The surface this nanobody covered on its target, a DUF4258 domain-containing protein from Cystobacterineae, was a patchwork. It took in a largely hydrophobic loop near the N-terminus, a helix bearing positively charged arginines, and neighbouring strands and loops with polar and aromatic side chains.

Target sequence: MDVFFDVGPFRLTRHAKQRAVERGISLEVVRIVIRHGMPLRDERGDRYSVQGVRRPCCIPPGLWNKALGVVVPVDRYGDIPTLIRESGPKAGAGRG

Starting nanobody: QVQLQESGGGLVQAGGSLRLSCAGSGRTFDLDAMAWFRQAPGKEREFVSSIIWRTGSTVYRDSVKGRFTIARDNAANAVYLQMNSLKPEDTAVYYCAAFDFDRRKSYWGQGTQVTVSS

Predicted structure:
Amino acid sequence: MDVFFDVGPFRLTRHAKQRAVERGISLEVVRIVIRHGMPLRDERGDRYSVQGVRRPCCIPPGLWNKALGVVVPVDRYGDIPTLIRESGPKAGAGRG
Amino acid sequence: QVQLQESGGGLVQAGGSLRLSCAGSGRTFDLDAMAWFRQAPGKEREFVSSIIWRTGSTVYRDSVKGRFTIARDNAANAVYLQMNSLKPEDTAVYYCAAFDFDRRKSYWGQGTQVTVSS
């Protein structure tokens, strides 16, 4: 009964995997966002982000910076339907 | 390796409540998340709820939001699923799962039966 999941309890859809390649988002970054982020809820599900999260000391700043602009939505079925790269004023605004 | 054992399943009337428990043993300190999945006869296994160990953040399948609550006991390496306002469509085998992100490993219990009668 082993079910392989790319990001813990959540599966990336084929579309999300395509977006990862297109937008240069590694699975390592997605795992950081899920592991350390907080979900914001909307009508379609939850969206994980590390925006405003203090960088854990175990994660190099370069890797953390790659995660800051990434949003990982989890839909109403527990799947990750896409991956979003946001650029803008909030991408580097972590809270200390 | 991690071993998981579910308990707390059983037969309950519609509108009733059950509390499922999942106790982990073995090498549990590397786990990143725990979750509940369920599978009804003739259907695919479906996500129910998850909790991220480091942050305590939770996600729920829409159909159980407001009725089910996942909670952790870090000292006991356990998670619970409090199930309220149960409906016949909640009838399924419930599986506890644990995830080690860095090792890309998932661990699964054997399941516990929940049957909701009208």
């Amino acid at each position: 009964m082993d079910v392989f999941f790319d990001v813990g309890p959540f599966r990336l859809t084929r579309h999300a995997k395509q977006r990862a390649v297109e937008r240069g988002i590694s699975l390592e970054v997605v795992r950081i966002v899920i592991r350390h982020g907080m979900p914001l809820r909307d009508e379609r599900g939850d969206r994980y982000s590390v925006q405003g999260v203090r960088r854990p000391c175990c994660i190099p700043p370069g890797l953390w910076n790659k995660a800051l602009g990434v949003v990982v939505p989890v839909d109403r079925y527990g799947d990750i339907p896409t991956l979003i790269r946001e650029s803008g004023p909030k991408a580097g605004a972590g809270r200390g | 390796q991690v071993q998981l054992q579910e308990s707390g399943g059983g037969l309950v009337q519609a509108g009733g409540s059950l509390r499922l428990s999942c106790a982990g043993s073995g090498r549990t300190f590397d786990l990143d998340a725990m979750a509940w999945f369920r599978q009804a006869p003739g259907k695919e296994r479906e996500f129910v709820s998850s909790i991220i160990w480091r942050t305590g953040s939770t996600v729920y399948r829409d159909s159980v939001k407001g009725r089910f609550t996942i909670a952790r006991d870090n000292a006991a390496n356990a998670v619970y699923l409090q199930m309220n306002s149960l409906k016949p469509e909640d009838t399924a085998v419930y599986y506890c799962a644990a995830f080690d992100f860095d090792r890309r490993k998932s661990y699964w219990g054997q399941g516990t039966q929940v049957t909701v009668s009208s």

Every structure and binding effect here was computed, not measured. Residues are numbered sequentially along each chain, rather than by an antibody scheme. A script chose the mutations, all in the nanobody, and made each mutant from the best design so far, called the template.

For the p.Ile52Leu mutant, predicted binding was far worse. In CDR2, Ile52 had rested against target Ile34 and Arg35. Leucine kept Ile34 but traded Arg35 for target Tyr48, while binder Thr58 lost its hydrogen bonds to target Arg41. Moving the side chain's branch point may have unsettled the adjoining strand.

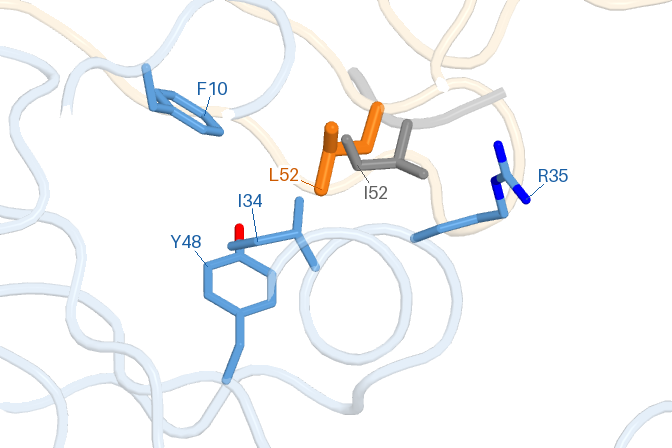
The p.Ile52Leu site, with the old side chain gray, the new one orange, and target Phe10, Ile34, Arg35 and Tyr48 blue. Each close-up shows one of several predicted models, with close polar atoms joined by dashes; some don't hold up in repeat predictions, and the text doesn't count them.

A quick pass on p.Arg104Gly suggested a large drop in predicted binding. This CDR3 arginine had leaned on target Arg31 despite their like charges, whereas glycine made no lasting contact, and several CDR2 contacts disappeared too. Removing the side chain may have left the loop too flexible.

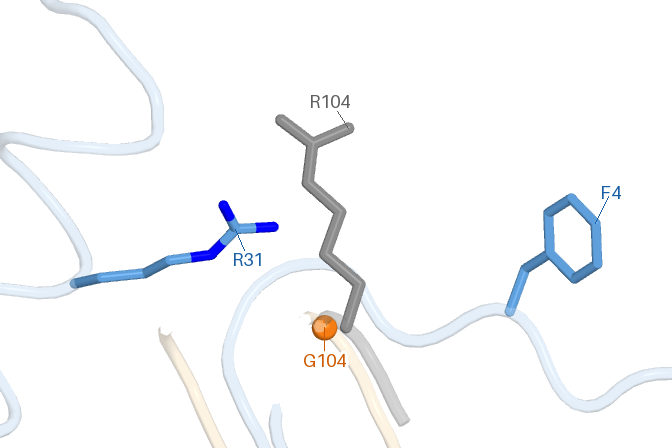
The p.Arg104Gly site beside target Phe4 and Arg31.

Binding was modelled for p.Phe99Ile, which hurt it badly. The CDR3 phenylalanine had lain against target Gly8 and Pro9, where a flat ring can approach the backbone closely. The mutant could not be placed reliably, so a poorer fit for branched isoleucine is only an inference.

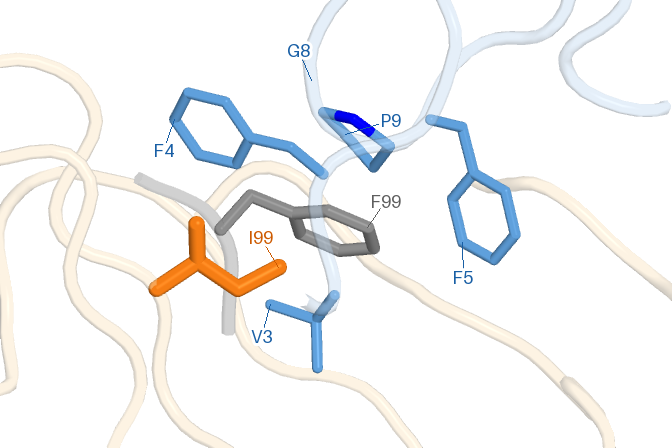
The p.Phe99Ile site with target Phe5, Gly8 and Pro9.

Relative to the template, p.Phe101Gly was predicted to bind worse. In CDR3, Phe101 had bridged the target's loop (Val7, Gly8, Pro9) and helix (Arg31, Ile34, Arg35). Glycine only grazed Arg31, presumably leaving the space between them empty.

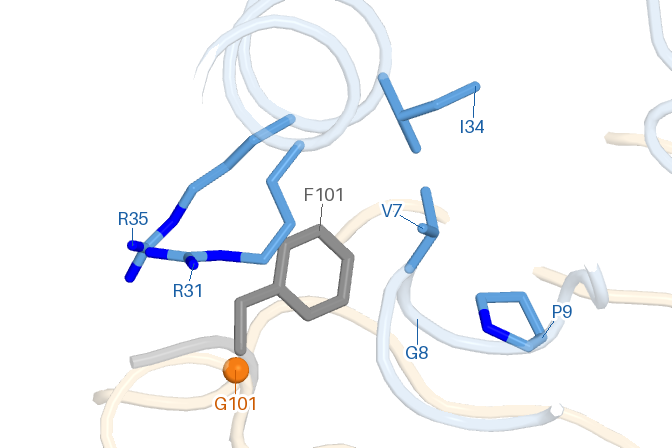
The p.Phe101Gly site among target Val7, Gly8, Pro9, Arg31, Ile34 and Arg35.

Next came p.Asp102Ser, and the prediction was greatly reduced binding. Asp102 in CDR3 had formed a salt bridge with target Arg35, which neutral serine cannot do. That loss was a plausible cause, though no dependable complex emerged to confirm it.

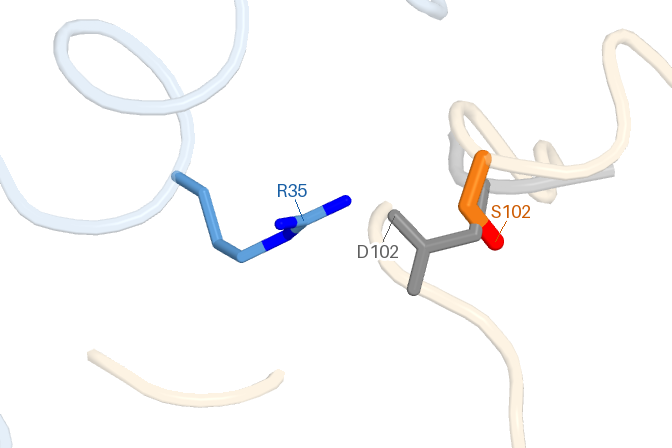
The p.Asp102Ser mutant laid onto the template's pose, beside target Arg35.

For the mutant combining p.Ile52Val, p.Arg54Ala and p.Ser57Trp, the computed interface was worse. Within CDR2, Val52 no longer reached target Ile34, and Ala54 lost target His36. Trp57 still touched target Met38 and Pro39 but lacked serine's hydrogen bond to target Tyr48. Binder Thr58 also let go of target Arg41. No single mutation could be blamed.

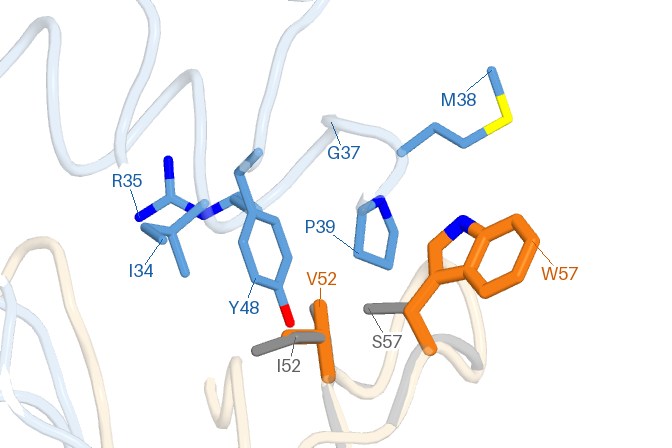
The p.Ser57Trp and p.Ile52Val sites with target Ile34, Arg35, Met38, Pro39 and Tyr48.

A quick look at p.Phe101Tyr pointed to better predicted binding. Tyrosine still bridged the target's loop and helix, giving up Pro9 but adding a hydrogen bond to the backbone of Gly8. A ring with a hydroxyl seemed to suit a site that offered both hydrophobic surface and exposed backbone. This mutant became the template.

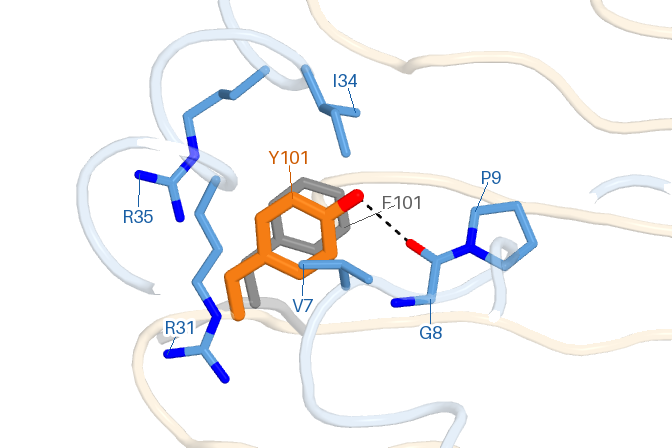
The p.Phe101Tyr site among target Gly8, Pro9, Arg31, Ile34 and Arg35.

Binding was computed for p.Phe99Asn, p.Tyr101Phe and p.Asp102Val together, which hurt it severely. The set removed the ring against target Pro9, the hydroxyl near target Gly8 and the charge paired with target Arg35. No trustworthy placement resulted, and the three effects could not be separated.

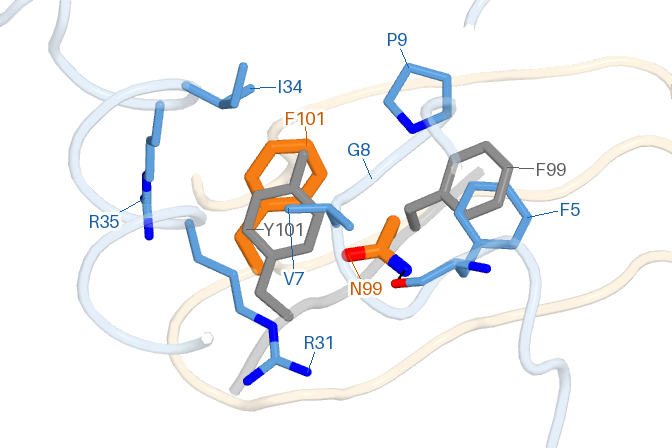
The p.Tyr101Phe and p.Phe99Asn sites with target Phe5, Gly8, Pro9 and Arg35.

Compared with the template, p.Ser50Gly with p.Phe99Leu and p.Asp102His was expected to bind far worse. Gly50 in CDR2 lost serine's contact with target Pro9, and Leu99 left target Phe4, Gly8 and Pro9 for Val3. His102 touched target Arg35 without a salt bridge. The whole nanobody shifted, perhaps because several anchors loosened at once.

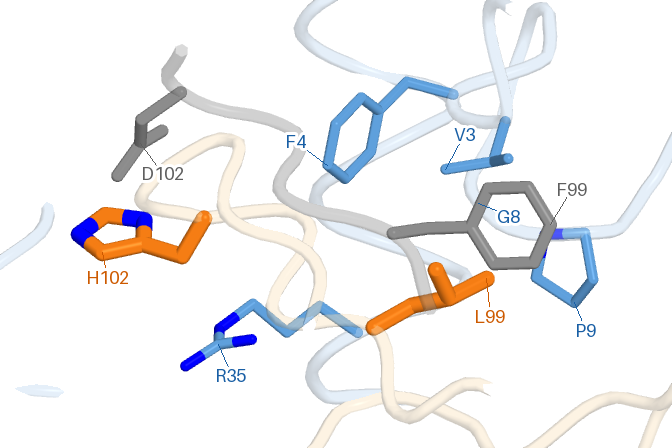
The p.Phe99Leu and p.Asp102His sites with target Val3, Gly8, Pro9 and Arg35.

Then came p.Thr58Gln, p.Val59Ser and p.Arg104Asp, with a prediction of enhanced binding. Gln58 kept the backbone hydrogen bond to target Arg41 but lost threonine's additional one. Ser59 stayed against target Phe10 while losing valine's contacts with Asp46 and Tyr48. In this template, binder Arg104 had paired with target Asp6 but sat near the like charge of target Arg31; Asp104 formed a salt bridge with Arg31 instead. Turning repulsion into attraction is an appealing explanation, but it was not tested alone. All three mutations were carried forward.

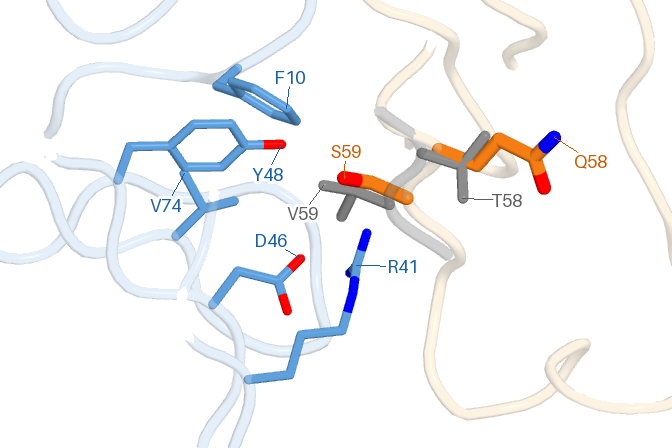
The p.Val59Ser and p.Thr58Gln sites with target Phe10, Arg41, Asp46 and Tyr48.

For p.Ser57Trp on its own, the modelled interface bound better. Serine had touched target Pro39 and hydrogen-bonded to Tyr48. Tryptophan spread across target Met38, Pro39, Arg41, Asp46 and Tyr48 and hydrogen-bonded to Asp46, although binder Ser59 lost target Phe10. A broad ring with a hydrogen-bond donor plausibly suited this mixed surface. It had reached much less of the patch in the earlier triple mutant, suggesting that its neighbours mattered. Trp57 joined the template.

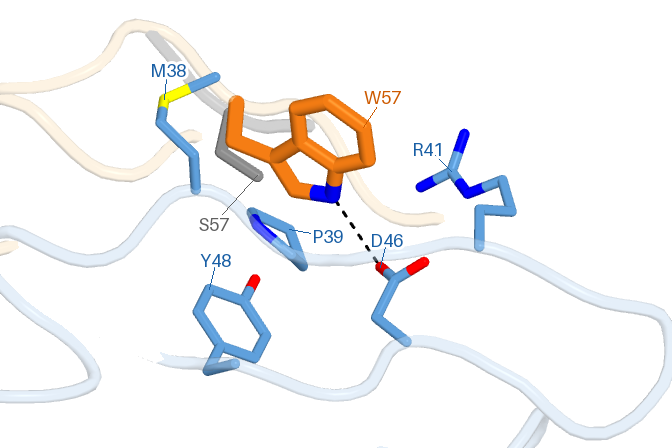
The p.Ser57Trp site with target Met38, Pro39, Arg41, Asp46 and Tyr48.

A pass over p.Ala33Asn, p.Thr55Asn and p.Phe99Leu indicated much weaker predicted binding. Ala33 in CDR1 had touched target Pro9, Thr55 in CDR2 had met target His36 and Met38, and Phe99 had covered target Phe5, Gly8 and Pro9. Disturbed packing around the proline was one possible cause, but the mutant's position was too uncertain to tell.

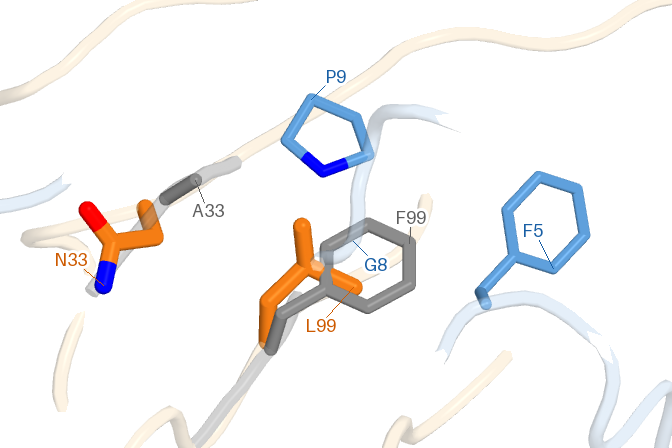
The p.Phe99Leu and p.Ala33Asn sites laid onto the template's pose, with target Phe5, Gly8 and Pro9.

Binding was modelled for p.Ser50Leu, which weakened it sharply. The small serine had sat directly against target Pro9. Leucine may have been too bulky for that space, although there was no reliable complex to inspect.

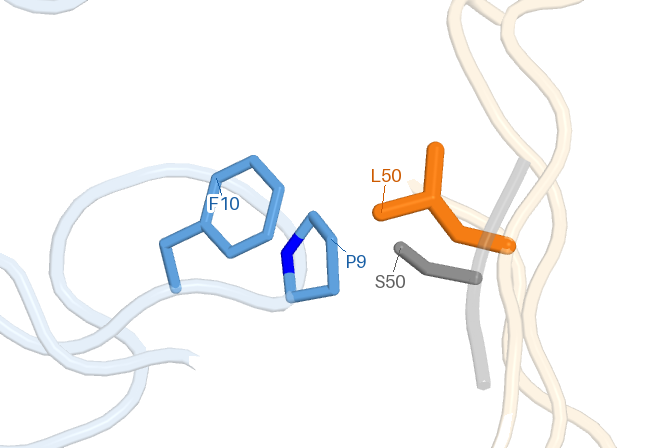
The p.Ser50Leu site beside target Pro9 and Phe10.

Relative to the template, p.Asp104Glu was predicted to bind about the same. Both acids formed a salt bridge with target Arg31, suggesting that charge mattered more than exact length. The template kept Asp104.

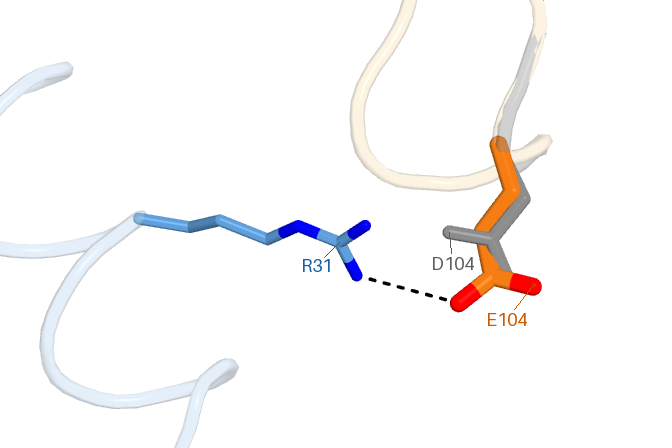
The p.Asp104Glu site beside target Arg31.

With p.Ser50Asn, the prediction was a steep reduction in binding. Asparagine touched target Phe10 as well as Pro9, but binder Phe47 lost both, and binder Ala35 lost Pro9. As with leucine, extra bulk seemed the likely problem, here holding neighbouring residues off the loop.

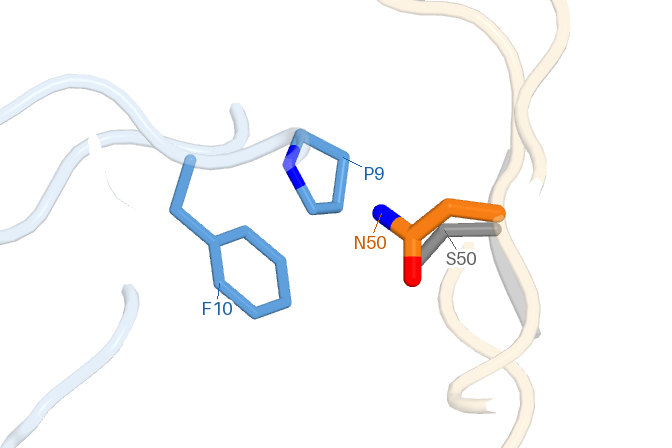
The p.Ser50Asn site beside target Pro9 and Phe10.

For the p.Phe99Asp mutant, computed binding was far worse. The ring against target Phe5, Gly8 and Pro9 gave way to a short, charged group, and no convincing arrangement emerged. Burying a charge is costly, but the isoleucine result suggested that losing the ring was damaging in itself.

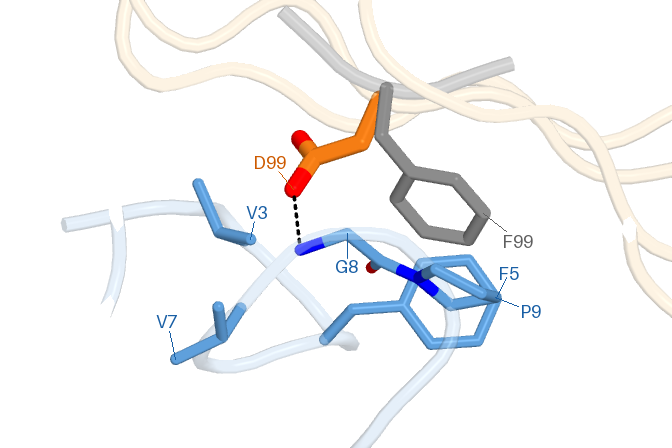
The p.Phe99Asp site with target Phe5, Gly8 and Pro9.

A quick check of p.Asp32Tyr, p.Tyr101Ile and p.Ser106Thr showed a large fall in predicted binding. Asp32 in CDR1 had formed a salt bridge with target Arg35, Tyr101 had spanned loop and helix, and Ser106 had merely brushed target Met1 and Asp2. The first two looked like the greater losses, but the mutations came together and the new contacts were unresolved.

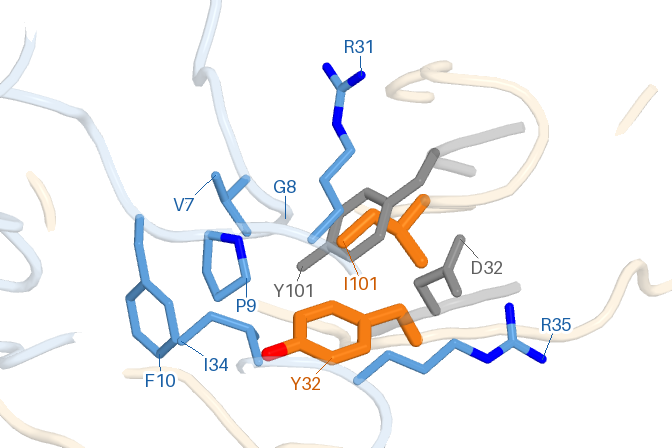
The p.Tyr101Ile and p.Asp32Tyr sites with target Gly8, Arg31, Ile34 and Arg35.

Binding was computed for p.Thr55His, p.Trp57Phe and p.Ser59Asp, which together hurt it. His55 gained a hydrogen bond to the backbone of target His36 but lost Met38. Phe57 retained only target Met38 and Pro39. Asp59 gained a salt bridge to target Arg41 and a hydrogen bond to Tyr48, but put a negative charge beside target Asp46, serine's former partner. The smaller ring and the repulsion may have outweighed the new bonds.

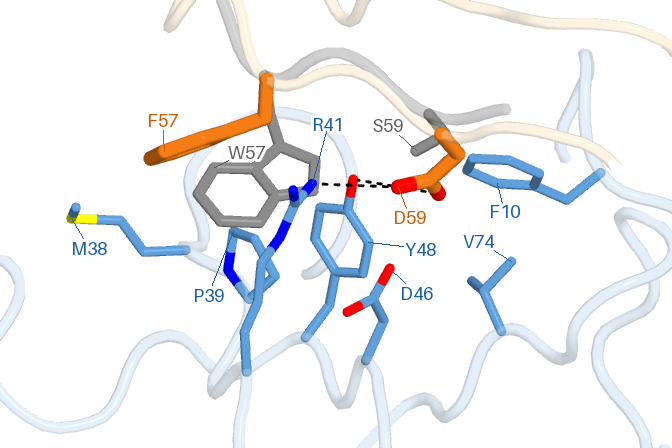
The p.Trp57Phe and p.Ser59Asp sites with target Met38, Pro39, Arg41, Asp46 and Tyr48.

Against the template, p.Arg54Gly was expected to bind much the same. Arginine had touched target Arg35 and His36, while glycine made no persistent contact. Relief from repulsion with Arg35 may have offset the lost packing. The template stayed unchanged.

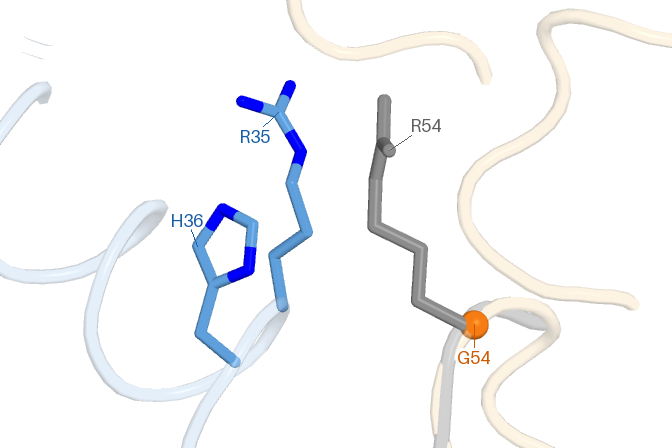
The p.Arg54Gly site beside target Arg35 and His36.

The best design overall carried p.Ser57Trp, p.Thr58Gln, p.Val59Ser, p.Phe101Tyr and p.Arg104Asp. It was predicted to bind far better than the starting nanobody, with a confidently modelled interface.

Final nanobody: QVQLQESGGGLVQAGGSLRLSCAGSGRTFDLDAMAWFRQAPGKEREFVSSIIWRTGWQSYRDSVKGRFTIARDNAANAVYLQMNSLKPEDTAVYYCAAFDYDRDKSYWGQGTQVTVSS

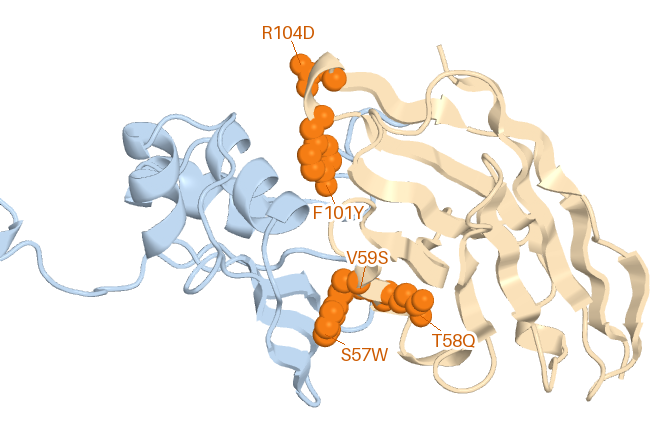
The final complex, with the target pale blue, the nanobody pale orange, and side chains that differ from the start as orange spheres.

Around the target's Gly8 and Pro9, the predictions favored aromatic residues in CDR3: phenylalanine at 99, and tyrosine at 101 reaching across to the helix. Binder position 50 did best with its small serine, which apparently left room for framework Phe47 to meet the same loop. The helix favored acids, with binder Asp32 and Asp102 facing target Arg35, and aspartate or glutamate at 104 facing target Arg31.

In CDR2, the predictions favored isoleucine at 52 and tryptophan at 57, the latter alongside Gln58 and Ser59, while Arg54 appeared dispensable. They argued against removing either CDR3 ring, enlarging position 50, neutralizing Asp102 or putting glycine at 104. More tentatively, because the mutations came together, they disfavored a smaller ring at 57 combined with an acid at 59, beside target Asp46.